A phenylalanine on a β strand marks the centre of the binding site on this target, a PqqD family protein from Bradymonadales. A 63-residue minibinder pairs a short strand of its own with that strand, while its two helices and its loops cover the surrounding surface.

Target sequence: MTLTDTQRFIARADLVVEAIDDQIVILDLEGDRCFGLNAQGVLLWQHLRDNHASLVELSDALQQAYAIDAERARADASAFVIALRDAGLIDEQS

Starting binder: NPLPPPISMREFPVPPEVMRQFKEIHELFRKGIISREEAQRRIKKVMEENGMHMPPFPPYEKQ

Predicted structure:
Amino acid sequence: MTLTDTQRFIARADLVVEAIDDQIVILDLEGDRCFGLNAQGVLLWQHLRDNHASLVELSDALQQAYAIDAERARADASAFVIALRDAGLIDEQS
Amino acid sequence: NPLPPPISMREFPVPPEVMRQFKEIHELFRKGIISREEAQRRIKKVMEENGMHMPPFPPYEKQ
């Protein structure tokens, strides 16, 4: 599964999001599921919440926040987006 | 300083009764009976009463 630089994603608008102890919990009430995000997940989720975001934008956000190289940042951003997509928590633009 | 933890999203189990309480709170919000802020407060309270906290994320991991 390989994402391209032109694909853009946004979080589903019907999810209930709660902040707990500097992490977030995502409630998918329609699907009876509950998910948690660690600190980097929260960082990337914020880029997906209000606007569509691309892999490039997410990767850049990780590099701005952490001392990691572009290869690591892209791999981590891609894995996060794939996990969210497979869980049905994000929508792809167009 | 240590490496950042792996980016992870975890699905964690929620007892059916707790999920039912979340749905009831959200329904009151959708019907306009309680505010968004009150719904959030009640959801957090239910989580706290049931010992719901983020499980420890594993050490840095590959996908």

All structures and outcomes described here are model predictions, and none comes from an experiment. Each variant is compared with the parent sequence, the best design up to that point.

## Met19Arg and Gln63Phe

Met19, in the binder's first helix, lies against target Asp32 and Arg33, while the terminal Gln63 has no lasting partner. Replacing both is predicted to be harmful. Arg19 forms a salt bridge with Asp32 but leaves Arg33, perhaps repelled by its like charge, and Phe63 stays free. This variant alone cannot assign the loss to either replacement.

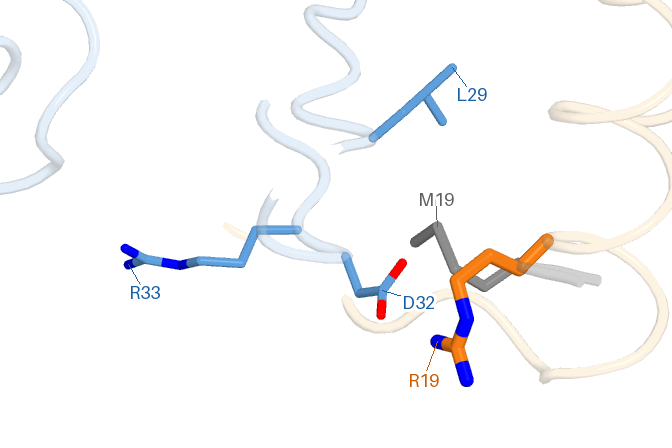
Met19Arg, with the old side chain in gray, the new one in orange, and target Leu29, Asp32 and Arg33 in blue. Only one of the repeated predictions is pictured each time, with dashes for its possible hydrogen bonds; a bond that most other predictions lack is treated as absent in the text.

## Gln63Phe

Here the binder's unengaged terminal glutamine is replaced alone. Predicted binding is unchanged. The phenylalanine finds no steady contact, which suggests that Met19Arg causes the preceding loss.

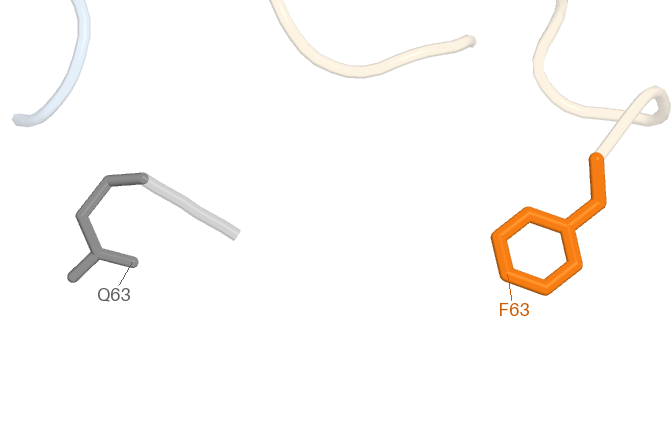
Gln63Phe, with the old binder laid onto the new pose and no target residue close enough to draw.

## Ile43Leu

Ile43, in the binder's second helix, rests on target Glu18 and Leu27. Its replacement is predicted to be harmless, though without benefit, so the parent sequence stays. Leucine keeps both partners, as might be expected of an equally large, nonpolar isomer.

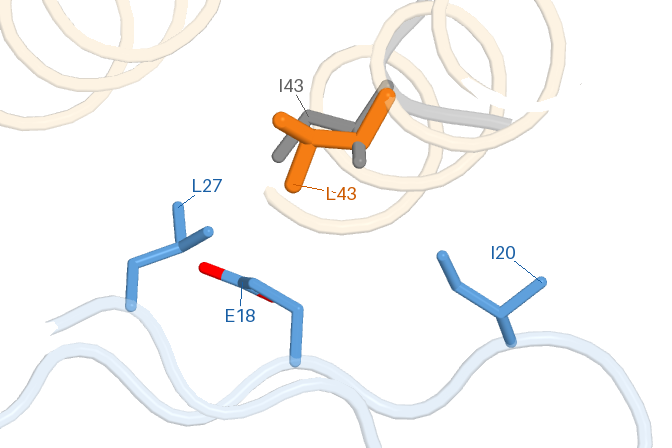
Ile43Leu beside target Glu18, Ile20 and Leu27, with the old binder superposed on the new pose.

## Pro6Ala

Pro6, in the binder's N-terminal loop, only grazes target Gln40. With alanine, predicted binding is improved, and this variant becomes the parent sequence. The Ala6 backbone hydrogen-bonds to target Asp76, and binder Pro5 settles on target Ala79. Proline lacks an amide hydrogen and restricts the chain, so alanine may help by supplying a donor or by letting the loop adjust.

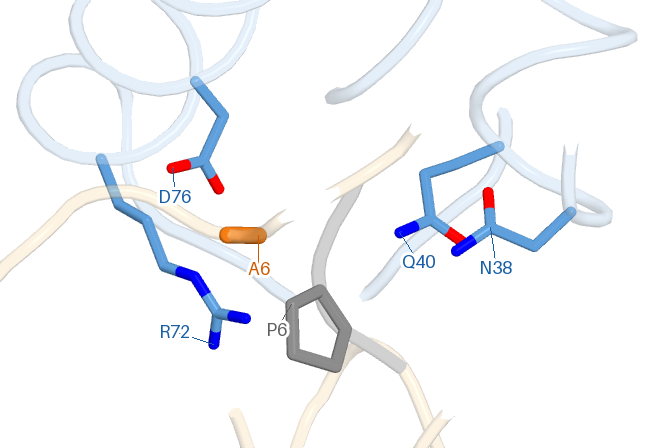
Pro6Ala near target Asn38, Gln40, Arg72 and Asp76.

## Gln63Trp

Binder Gln63 now brushes target Asn38, Gln40 and Arg72. Tryptophan leaves predicted binding essentially unchanged and is not retained. It makes only glancing contact with Arg72, so the large ring apparently finds nowhere to bury itself.

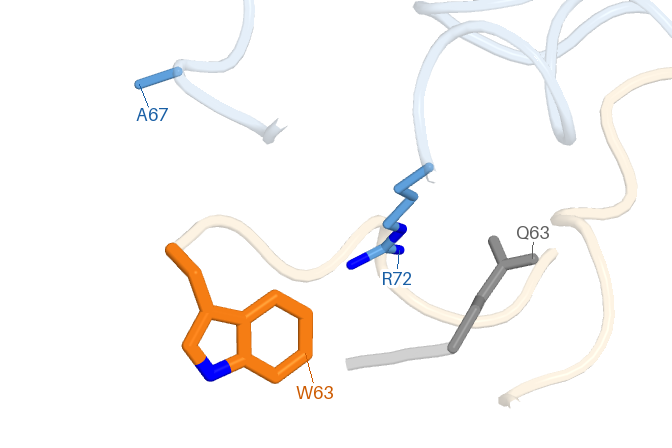
Gln63Trp near target Ala67 and Arg72, with the old binder overlaid on the new pose.

## Lys62Gln

Lys62, in the binder's tail, has marginal contact with target Arg72. The replacement is predicted to be harmless, and the parent sequence stands. Glutamine holds no partner, and the positive charge it removes seems to matter little.

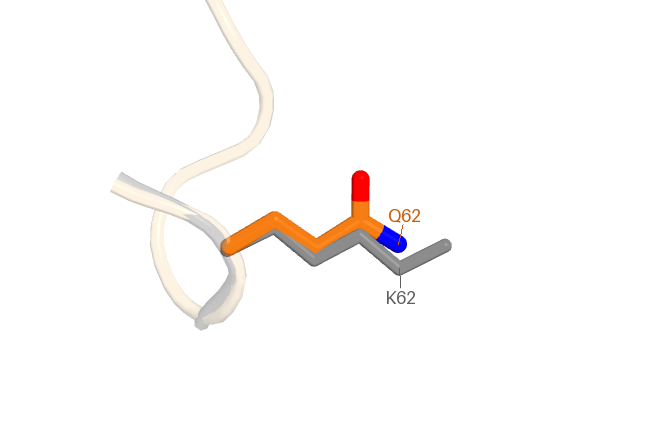
Lys62Gln, with no target residue near enough to show.

## Met9Pro

From the binder's strand, Met9 reaches a hydrophobic patch of target Phe35, Leu37, Ala83, Leu84 and Leu89. Predicted binding is about the same with proline, and methionine stays. Pro9 touches target Phe80, Ala83 and Leu84, while binder Ile7 gains contact with target Gln40 and Leu44. The nonpolar ring and the shifted loop may together make up for the shorter reach.

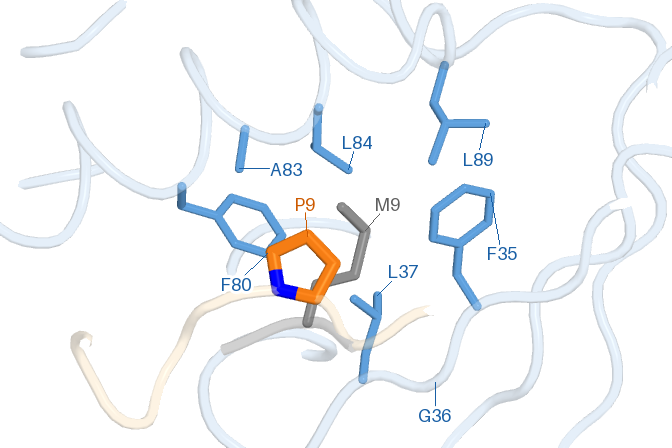
Met9Pro among target Phe35, Leu37, Phe80, Ala83, Leu84 and Leu89.

## Met19Tyr and Met54Ser

Binder Met19 lies on target Asp32 and Arg33, and Met54, in the binder's C-terminal loop, on target Gln23 and Gly36. Together the replacements reduce predicted binding. Tyr19 keeps its partners and hydrogen-bonds to the Asp32 backbone, while Ser54 bonds to Gln23 and touches target Asn38. The new polar bonds may not repay the loss of methionine's pliable nonpolar surface, although neither replacement is isolated.

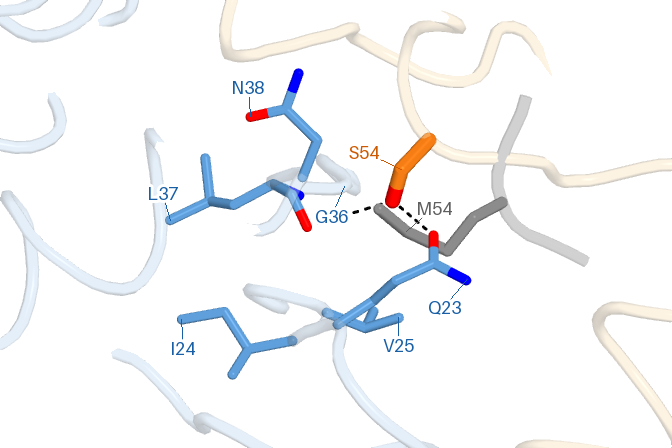
Met54Ser with target Gln23, Val25, Gly36 and Asn38.

## Phe57Asn

Phe57, in the binder's C-terminal loop, leans on target Asn38. Asparagine is predicted to be helpful and joins Ala6 in the parent sequence. It hydrogen-bonds to target Asp22, Gln23 and the backbone of Ala39. A small amide that both donates and accepts hydrogen bonds probably suits this polar surface better than an aromatic ring.

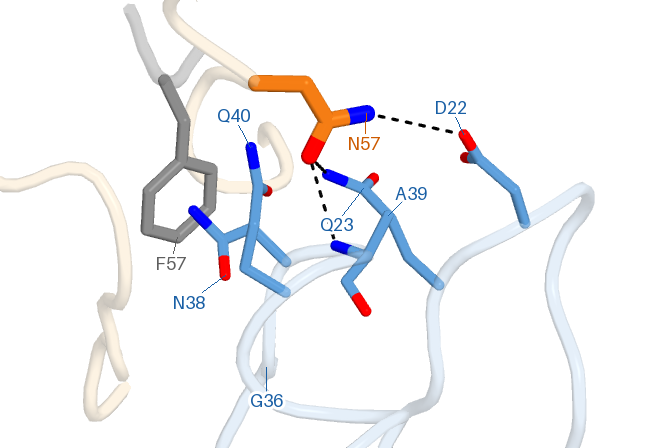
Phe57Asn beside target Asp22, Gln23, Asn38 and Ala39.

## Phe22Leu and Arg36Trp

Phe22, in the binder's first helix, sits on target Leu27, and Arg36, in its second, skims target Val17 and Glu18. Predicted binding is greatly reduced. Leu22 still meets Leu27, while Trp36 has no steady partner. Lost aromatic bulk or lost attraction to Glu18 could contribute, but the modest contact changes do not explain so large an effect.

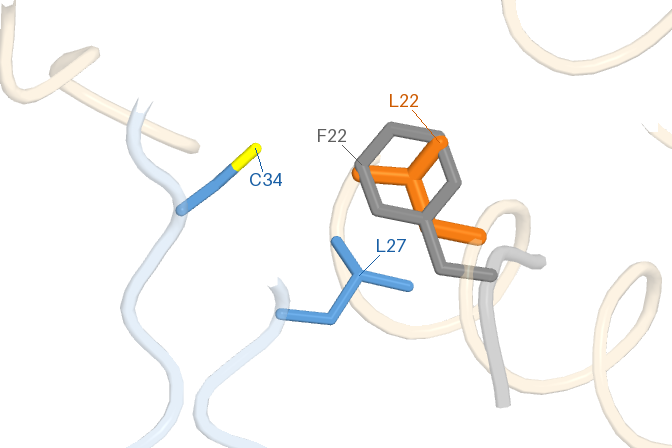
Phe22Leu next to target Leu27 and Cys34.

## Pro56Arg and Tyr60Gly

In the binder's C-terminal loop, the Pro56 backbone hydrogen-bonds to target Asn38. Binder Tyr60 nestles among target Gln40, Tyr66, Ile68, Arg72 and Asp76, hydrogen-bonding to the aspartate. The pair of replacements is predicted to be very harmful. Arg56 scarcely reaches target Gln23, Gly60 holds nothing, and binder Asn57 loses its bonds to target Asp22 and Gln23. Removing both a rigid residue and an anchoring ring plausibly loosens the loop.

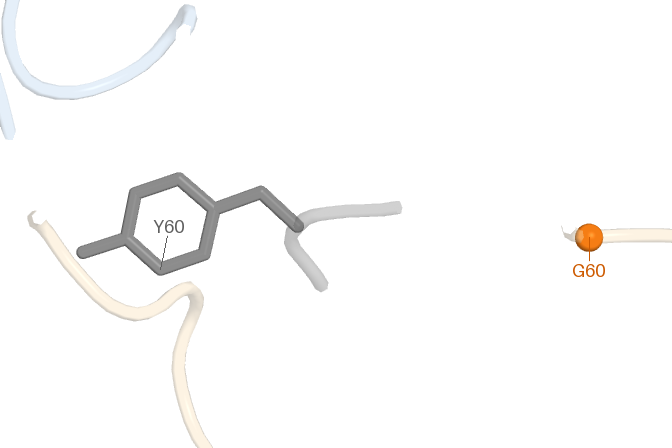
Tyr60Gly, with the old binder laid onto the new pose and no target residue within drawing range.

## Val18Ala

Val18, in the binder's first helix, makes no sustained contact with the target. Shortening it is predicted to be harmless, but the change is not carried forward. Alanine is equally uninvolved, consistent with a position outside the interface.

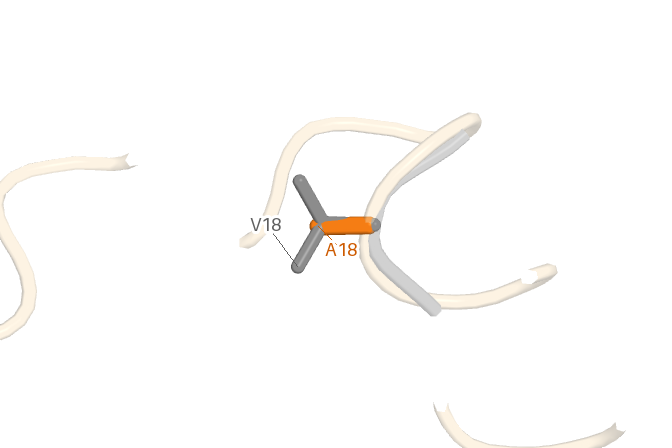
Val18Ala, with no target residue close enough to appear.

## Tyr60Thr

Binder Tyr60 is now replaced alone, in its niche by target Tyr66, Ile68, Arg72 and Asp76. Predicted binding is reduced. Threonine makes no stable contact, probably because it is too short to fill the niche or bring its hydroxyl to Asp76. The larger loss with Pro56Arg and Tyr60Gly could reflect the arginine, the flexibility of glycine, or both.

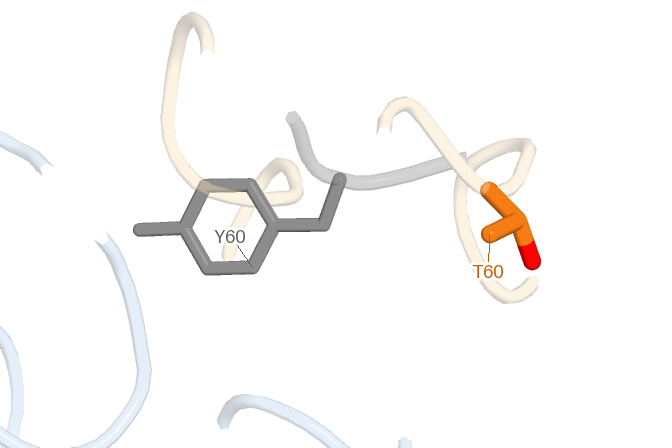
Tyr60Thr, with the old binder superposed on the new pose and no target residue near enough to draw.

## Ile7Val

Ile7, just before the binder's strand, contacts target Gln40, Leu44, Leu62, Asp76 and Phe80. Valine leaves predicted binding unchanged, so the parent sequence keeps isoleucine. Every partner but Asp76 remains, and the missing carbon appears dispensable.

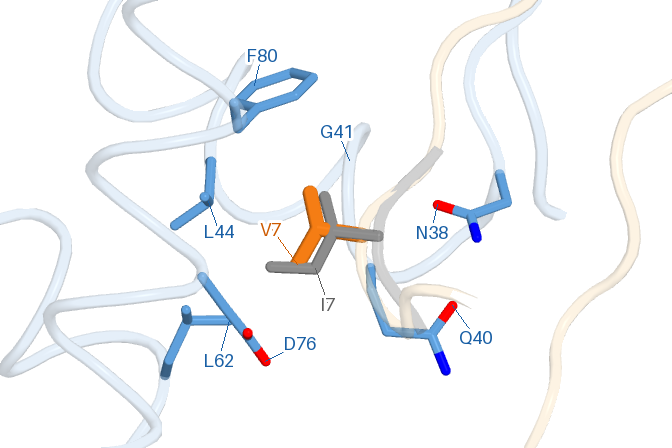
Ile7Val among target Gln40, Leu44, Leu62, Asp76 and Phe80.

## Ala6Ile

In the current parent sequence, the Ala6 backbone hydrogen-bonds to target Asn38. Isoleucine is predicted to be harmless but no better, and alanine remains. Ile6 keeps the bond and adds contact with target Gln40, Leu62, Tyr66 and Asp76. Since this extra packing brings no gain, the earlier benefit here probably comes from freeing the backbone of proline.

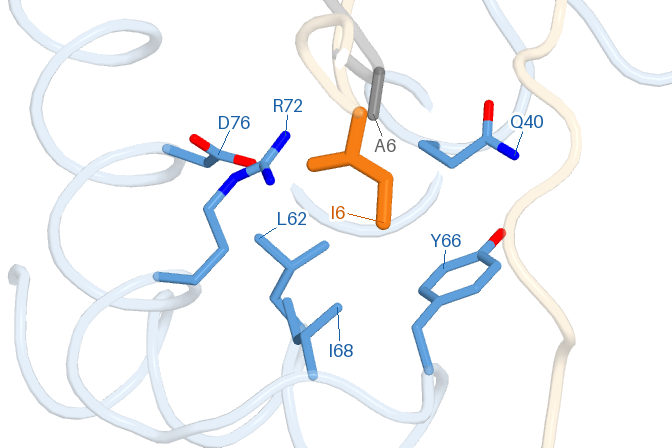
Ala6Ile against target Gln40, Leu62, Tyr66 and Asp76.

## Ile7Glu and Lys31Gln

Binder Ile7 lies against target Gln40, Leu44, Leu62, Asp76 and Phe80, whereas Lys31, in the binder's first helix, has no steady partner. Predicted binding is improved, and both replacements are kept. Glu7 gives up the packing and makes a backbone hydrogen bond to target Asn38, while Gln31 stays unengaged. Binder Leu3 gains a backbone bond to target Arg72, and binder Pro5 meets target Ala75 and Ala79, although some other backbone bonds are lost. A reseated N-terminal loop may explain the gain, but neither replacement can be credited alone.

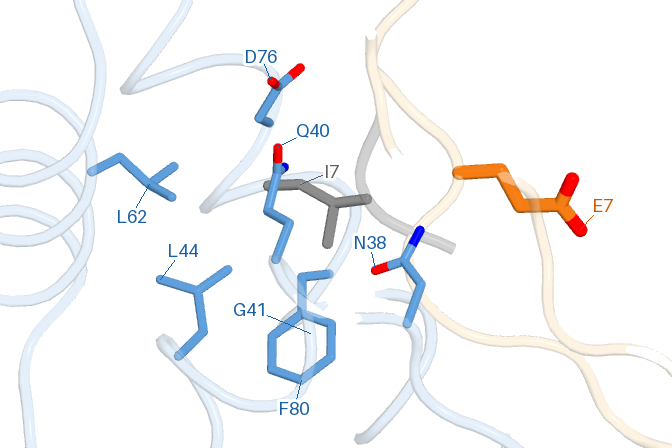
Ile7Glu with target Asn38, Gln40, Leu44, Leu62, Asp76 and Phe80.

## What the predictions favor

The best design carries Pro6Ala, Ile7Glu, Lys31Gln and Phe57Asn. Its predicted binding is greatly improved over the start, and its interface is modelled with confidence.

Final binder: NPLPPAESMREFPVPPEVMRQFKEIHELFRQGIISREEAQRRIKKVMEENGMHMPPNPPYEKQ

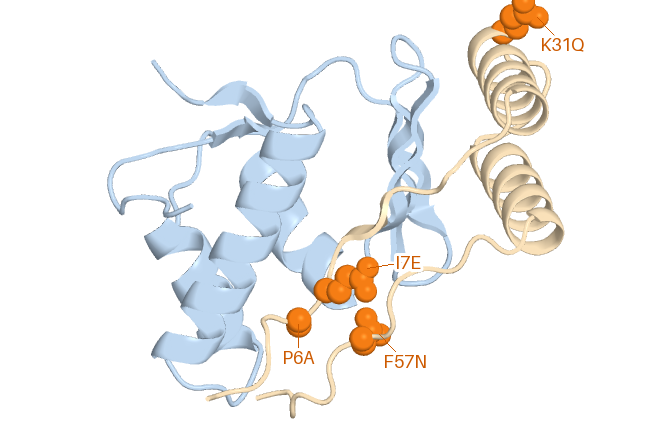
The final complex, with the target in pale blue, the binder in pale orange and the side chains that differ from the start as orange spheres.

The modelled interface centres on backbone pairing between binder residues 8 to 12 and target Cys34, Gly36 and Asn38. Binder position 9 covers the adjacent hydrophobic patch, where methionine and proline serve about equally. Ahead of the binder's strand, the predictions favor a residue with a free backbone amide at position 6, and glutamate at 7 when paired with glutamine at 31. In its C-terminal loop they favor a small polar amide at 57 and tyrosine at 60, whose ring and hydroxyl suit the niche beside target Asp76.

The predictions also favor keeping the binder's nonpolar Met19 and, less certainly because they are replaced only in pairs, aromatic Phe22, cationic Arg36, pliable Met54 and rigid Pro56. The replacements tried at binder positions 18, 43, 62 and 63 make little difference. The changes to avoid are a short side chain at binder position 60 and, probably, a positive charge at 19 beside target Arg33.